# Shaping a minibinder against a Kutzneria HTH hxlR-type protein

The binder covers a largely helical, largely nonpolar surface of the target, an HTH hxlR-type domain-containing protein from Kutzneria. The binder itself has three helices and 64 residues.

Target: MKSTNTTESHWDSEWQDDATVPVLAAHLANWSEVAAVIATVAHRSALPVLVGLGHGPMRYSELSRALRIDNKQLSRVLRRLREAHIVARDVNGARGSVQVRYHLTPSGQNLVAILAELGSWHLTRG

Starting binder: PRIRFSREMREFLRRFGISEDDAERFFRRVLRRFRGRGLSPEEIAELLVWAALAMAIRNQINNS

The predicted pose of the binder on its target:
């Protein structure tokens, strides 16, 4: 995340300036990681989980009930999203009463926000 | 003024069936959405990486 070497091209805060995309070029050299993220998030059940977590941290049972996803499917999606560093799991609790909540990492929050923008953009295009 | 894509970004867009025109339009939309947040150039670059990934994810879902 902080290891980018993109200072050769700078963006002003205004969108009318010429723009470059320096960071993706470096990450495309790590193609297997990019492909894994795409495969994980493109899974049919992953998008509803991400949208649900966009409203805040949720327990497993809350996700299962709210999204009407069976337990095997939800467990697989959550594992894949954690492996991709899009979702994190918080384990809080005293002995015998561990409370587990899932939440979006900062990368996951950005992805969900941008996916929401993409959905809105698609609707206005028809 | 048009956004200039690196060779690697152009190959990424081509691989996932994303036209450069669509990518430029969506990148500008993302930049407008996050304007005024005081983001550093590095943070803006990360957002555009996620924007490209989001479009690739959509195309993968639509193709399945």
């Amino acid at each position: 995340m902080k290891s980018t070497n993109t200072t050769e091209s700078h963006w002003d805060s205004e969108w009318q300036d010429d723009a470059t995309v320096p960071v993706l070029a470096a990450h495309l050299a790590n193609w297997s990681e990019v492909a894994a993220v795409i495969a994980t998030v493109a899974h049919r059940s992953a998008l509803p989980v991400l949208v649900g977590l966009g409203h805040g941290p949720m327990r497993y049972s809350e996700l299962s009930r709210a999204l009407r996803i069976d337990n095997k499917q939800l467990s697989r999606v959550l594992r894949r999203l954690r492996e991709a560093h899009i979702v994190a799991r918080d384990v809080n609790g005293a002995r015998g009463s561990v409370q587990v909540r899932y939440h979006l990492t900062p990368s996951g929050q950005n992805l969900v926000a941008i996916l929401a923008e993409l959905g809105s953009w698609h609707l206005t295009r028809g | 003024p048009r956004i200039r894509f690196s060779r690697e970004m152009r190959e990424f867009l081509r691989r996932f069936g994303i036209s450069e025109d669509d990518a430029e339009r969506f990148f500008r939309r993302v930049l407008r959405r996050f304007r005024g947040r005081g983001l550093s150039p590095e943070e803006i670059a990360e957002l555009l990486v996620w924007a490209a990934l989001a479009m690739a994810i959509r195309n993968q879902i639509n193709n399945s």

Every structure and binding effect here comes from computation, not experiment. Each design is made from, and compared with, the best design so far. Residues belong to the binder unless marked as the target's.

## E46I

E46, in helix 3, has no steady target contact. Might the E46I variant be expected to bind more poorly?

Prediction: Yes, poorer binding is expected. I46 rests against target H27, but that contact may not make up for removing a charged group.

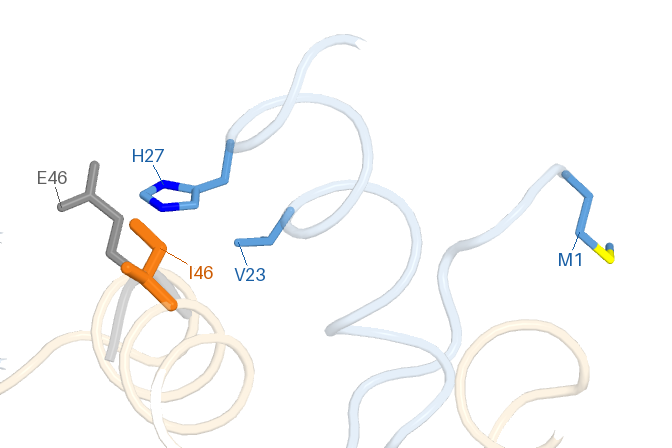
E46I near target V23 and H27, with the old side chain gray, the new one orange and target residues blue. These views use one predicted model apiece and draw its polar contacts as dashes; the text follows the consensus of the predictions, so the two can differ.

## L48F

L48, in helix 3, lies against target W11. Quick check on L48F: gain, loss or wash?

Prediction: A wash. The binder shifts and F48 meets target W15 instead, apparently trading one tryptophan contact for another.

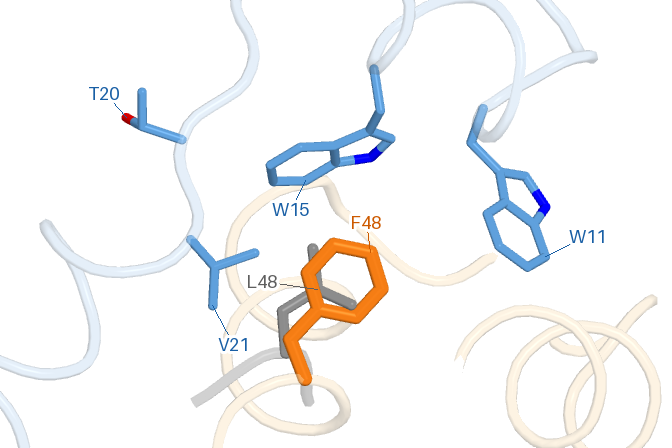
L48F near target W11 and W15.

## R33N/E46Y

R33, in helix 2, forms a salt bridge with target E117, while E46 has no steady partner. Is R33N/E46Y predicted to bind more strongly?

Prediction: No, it appears far weaker, and the binder cannot be placed reliably. Asparagine cannot keep the salt bridge, but losing E46 may also matter.

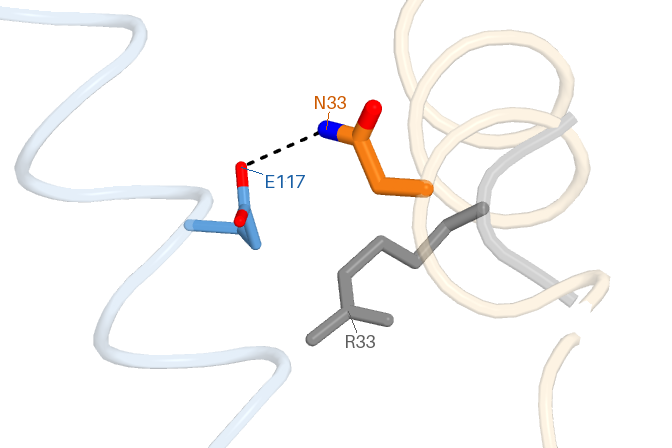
R33N near target E117.

## R35Y/A54N

Loop residue R35 makes no lasting contact; A54, in helix 3, touches target L115. Does R35Y/A54N reduce the modelled affinity?

Prediction: Yes, greatly, leaving no trustworthy pose. A larger, polar side chain probably fits badly against the leucine, though R35Y could contribute.

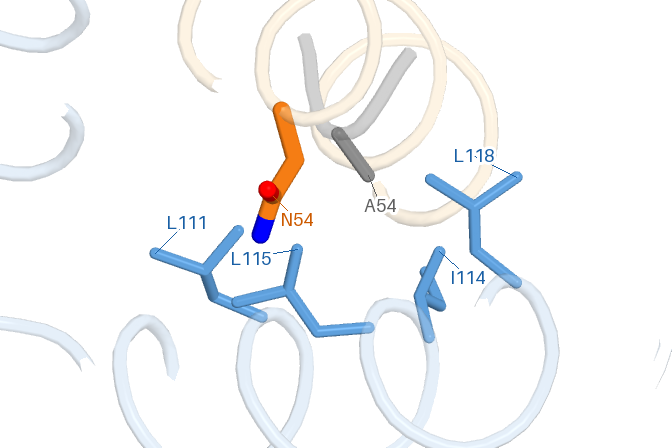
A54N, laid onto the earlier pose, near target L111, I114, L115 and L118.

## R33K/R58Y

R33 pairs with target E117, and R58, in helix 3, touches target L118. After R33K/R58Y, does the binder attach better?

Prediction: No, about as before. K33 keeps the salt bridge and Y58 keeps the leucine contact, which may explain the tolerance. I57 loses target A42 as the pose shifts.

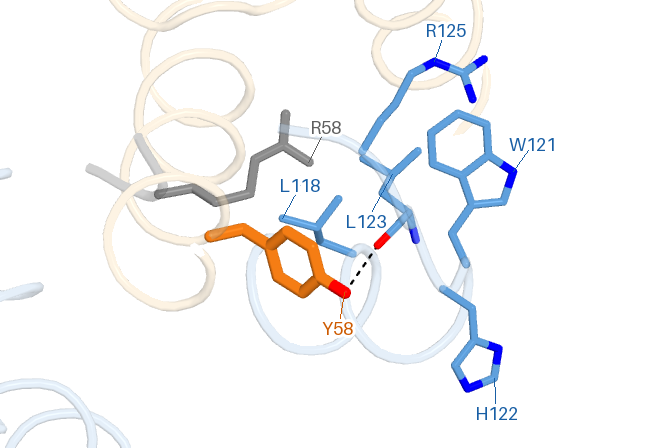
R58Y near target L118, H122 and R125.

## P1L

P1, at the chain's start, has no steady contact. Would P1L outcompete the best design so far?

Prediction: Plausibly not; they look evenly matched. The pose moves, but leucine finds no partner either.

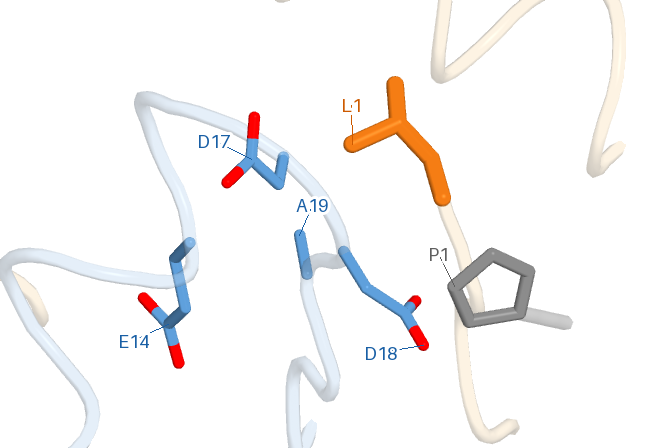
P1L near target E14 and D18, with the old binder laid onto the new pose.

## L53I

L53, in helix 3, sits against target I38. Might L53I be expected to bind more poorly?

Prediction: No, it should bind better, and it becomes the best design so far. I53 touches both V34 and I38 on the target, and the shifted pose brings E8 to target L28 and E46 to target H27. Branching nearer the backbone may suit this nonpolar patch.

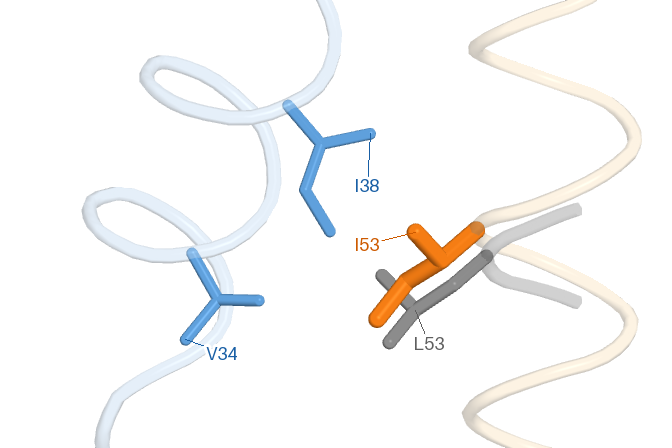
L53I near target V34 and I38.

## P1I/R29Y/Q60L

R29, in helix 2, pairs with target E117 and lies on target W121; P1 and Q60 lack steady contacts. Is P1I/R29Y/Q60L a gain, loss or wash?

Prediction: A wash. Y29 touches both partners without a salt bridge, L60 reaches target I38 and A42, and I1 stays free. New packing may offset the lost charge pair.

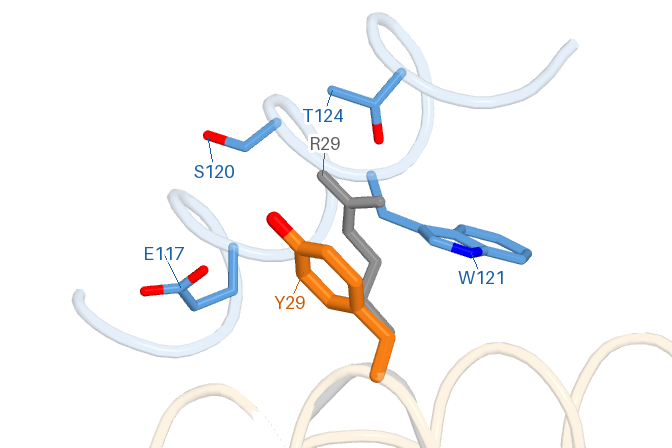
R29Y near target E117 and W121, with the old binder laid onto the new pose.

## R29D/F34N/I44Y

R29 contacts target E117 and W121, F34 in helix 2 touches target I114, and I44 in helix 3 touches target W15. Is R29D/F34N/I44Y predicted to bind more strongly?

Prediction: No, it appears weaker. D29 hydrogen-bonds to target W121 but loses the salt bridge, while N34 and Y44 hold no steady contact. Lost nonpolar packing and an acid near target E117 are both plausible causes.

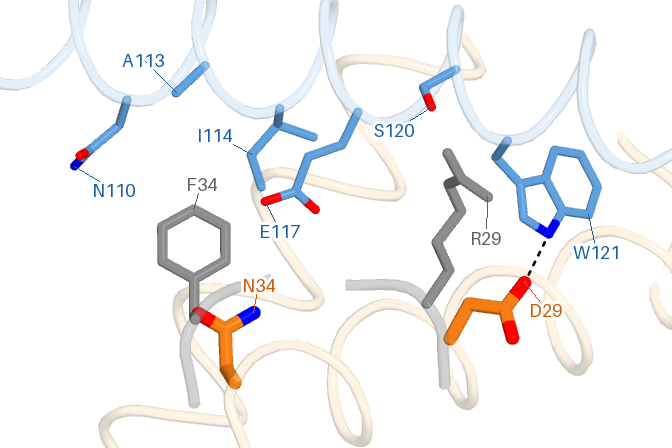
R29D/F34N near target I114, E117 and W121.

## F16W/Q60F

F16, in helix 1, touches target A35; Q60 has no regular partner. Does F16W/Q60F reduce the modelled affinity?

Prediction: No, it stays about level. W16 adds target I38 and F60 reaches target A39 and A42. Contacts with target V23 and H27 disappear elsewhere, perhaps cancelling any benefit.

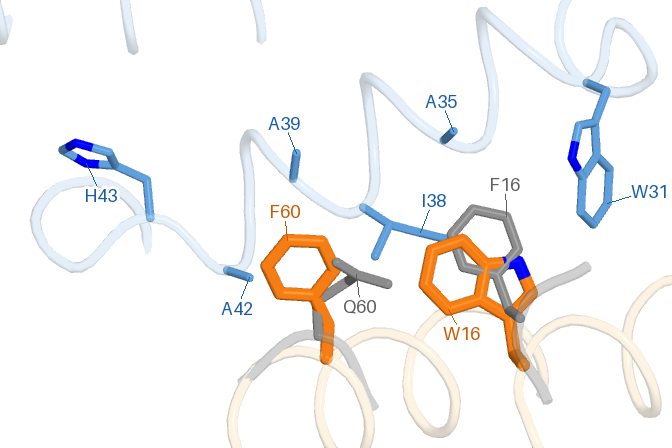
F16W/Q60F near target A35, I38, A39 and A42.

## R28N/M55L

R28, in helix 2, forms a salt bridge with target D12, and M55, in helix 3, touches target L118. After R28N/M55L, does the binder attach better?

Prediction: No, about as before. N28 loses the bridge and L55 keeps the nonpolar contact, suggesting that this charge pair is dispensable.

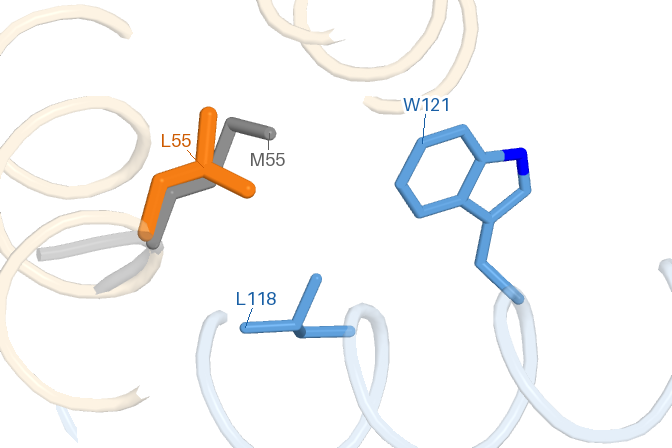
M55L near target L118 and W121.

## R4E/I57V/R58L

Loop residue R4 grazes target Q16, while I57 and R58 in helix 3 touch target I38 and L118, respectively. Would R4E/I57V/R58L outcompete the best design so far?

Prediction: Yes, plausibly it would, and all three replacements are carried forward. The pose shifts, V57 meets target I38, V41 and A42, L58 adds target H122, and E4 has no steady contact. Compact nonpolar side chains may let helix 3 settle better, though no replacement can be credited alone.

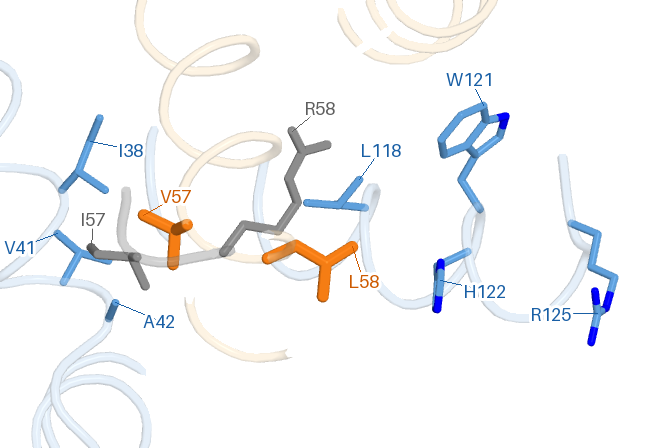
I57V/R58L near target I38, V41, A42, L118 and H122.

## R25D/M55L

R25, in helix 2, only brushes target W121, against which M55 now rests. Might R25D/M55L be expected to bind more poorly?

Prediction: No, it should bind better, making it the best design so far. D25 hydrogen-bonds to target W121, and L55 keeps its contact there. The carboxylate probably accepts a bond from the indole NH. That may explain the gain, but M55L could help in this shifted pose.

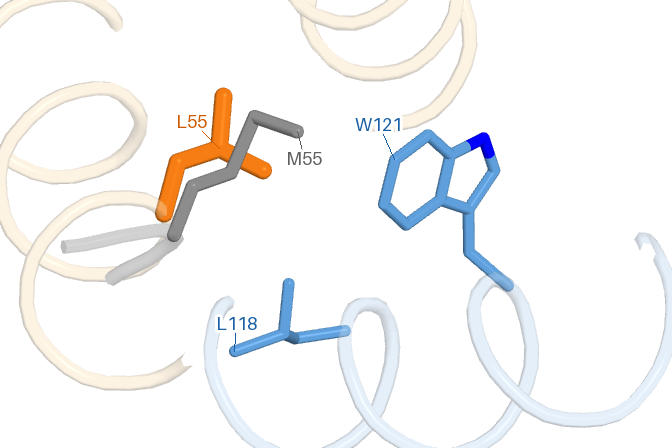
M55L near target L118 and W121.

## R15Q/R29Q/A51G

R15, in helix 1, lies on target W31; R29 contacts target E117, S120 and W121; A51, in helix 3, grazes target I114. Is R15Q/R29Q/A51G a gain, loss or wash?

Prediction: A large loss. Q15 leaves the tryptophan, and Q29 swaps its salt bridge for hydrogen bonds to target E117. G51 still grazes its partner but may loosen the helix. R29Y loses the same bridge in a tolerated design, so that alone seems an incomplete explanation.

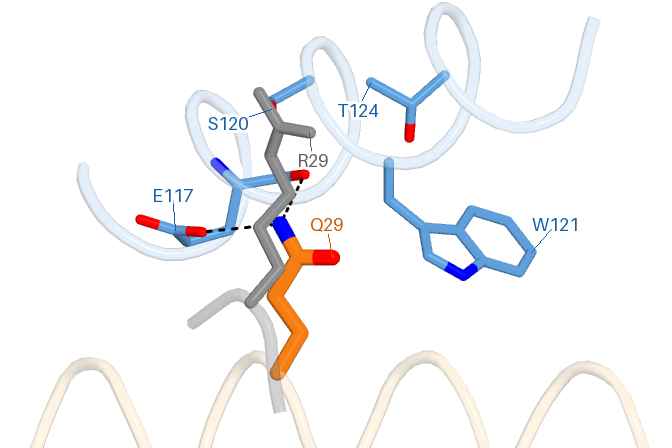
R29Q near target E117, S120 and W121.

## F16Y/A45G

F16 now touches target W31 and I38, and A45, in helix 3, skims target T20. Is F16Y/A45G predicted to bind more strongly?

Prediction: No, it appears comparable. Y16 keeps target I38 but not W31, and G45 has no steady contact. Both lost contacts seem expendable here.

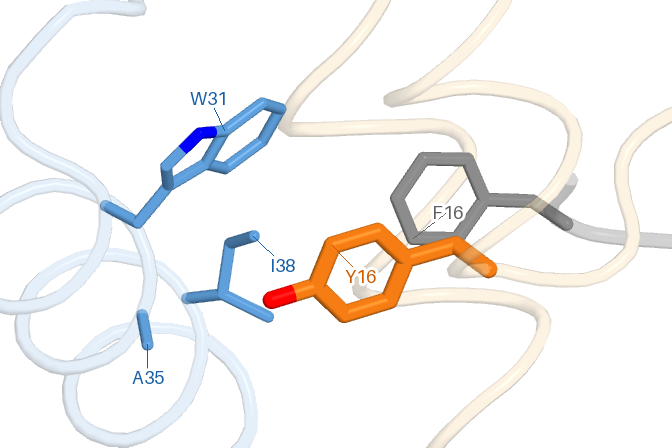
F16Y near target W31, A35 and I38.

## F12E/V49N

F12, in helix 1, spans target W31, V34 and I38; V49, in helix 3, touches target L24. Does F12E/V49N reduce the modelled affinity?

Prediction: Yes, sharply. E12 keeps only target W31, N49 moves to target L28, and E11 and R15 both lose the tryptophan. Polar groups are probably costly to bury on this oily surface.

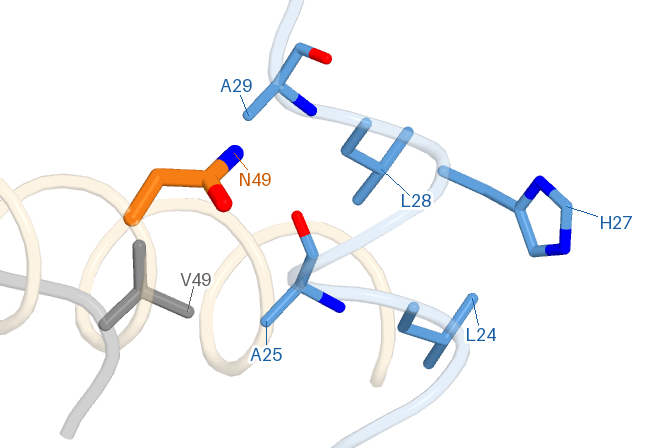
V49N near target L24 and L28.

## E11R/F12H

E11, in helix 1, rests on target W31 alongside F12, which also reaches target V34 and I38. After E11R/F12H, does the binder attach better?

Prediction: No, far less well. R11 has no steady contact, and H12 keeps only target W31. A polar residue at 12 is again a suspect, although the charge reversal at 11 may share the blame.

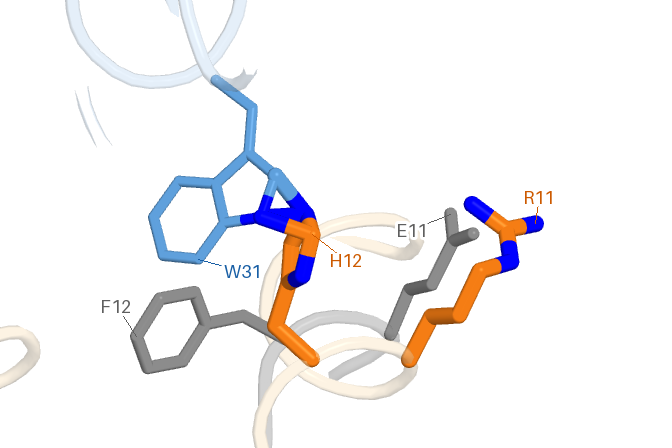
E11R/F12H near target W31, with the old binder laid onto the new pose.

## F12L/F16Y

F12 and F16 both touch target W31 and I38, and F12 also meets target V34. Would F12L/F16Y outcompete the best design so far?

Prediction: Plausibly not; they look evenly matched. Y16 keeps target I38, and L12 keeps only target W31, just as glutamate and histidine do. Nonpolar character at 12 may therefore matter more than a ring or a long reach.

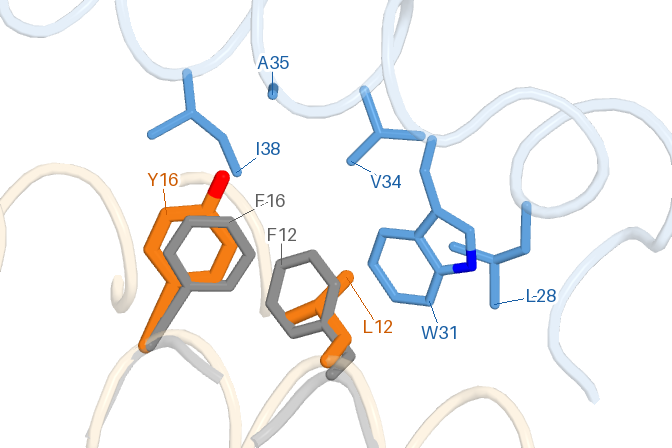
F12L/F16Y near target W31, V34 and I38, with the old binder laid onto the new pose.

## What this target wants

The best design overall carries R4E/R25D/L53I/M55L/I57V/R58L. It is predicted to bind far better than the start, with a confidently modelled interface.

Final binder: PRIEFSREMREFLRRFGISEDDAEDFFRRVLRRFRGRGLSPEEIAELLVWAAIALAVLNQINNS

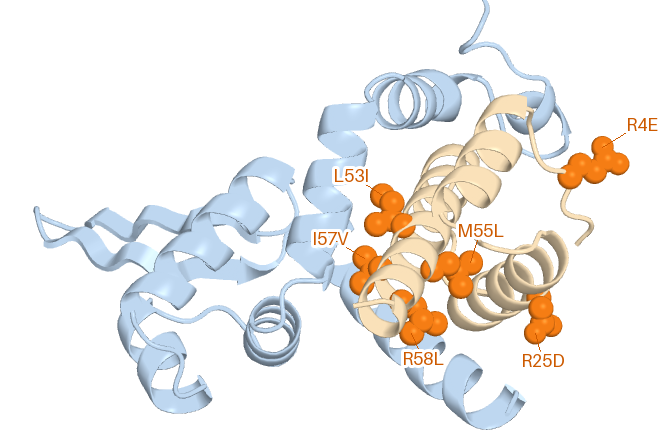
The whole final complex, with the target pale blue, the binder pale orange and side chains that differ from the start as orange spheres.

The predictions favor a nonpolar face on helix 3: V49 against target L24, W50 against target V37, I86 and L111, branched I53 and V57 along the target helix from V37 to A42, and L58 by target L118 and H122. Helix 1 covers target W31 and I38, with phenylalanine or leucine at 12 and an aromatic residue at 16.

On helix 2, they favor F26, V30 and F34 over target I114, bordered by polar partners: a positive residue at 33 for target E117, usually supported by R29, and D25 for target W121.

They argue against isoleucine at 46 and, less certainly because these replacements come in groups, against polar residues at 12, 34, 49 or 54, an acid at 29, and giving up E11 or R15 beside target W31. Extra bulk at 48 or 60 brings no predicted gain.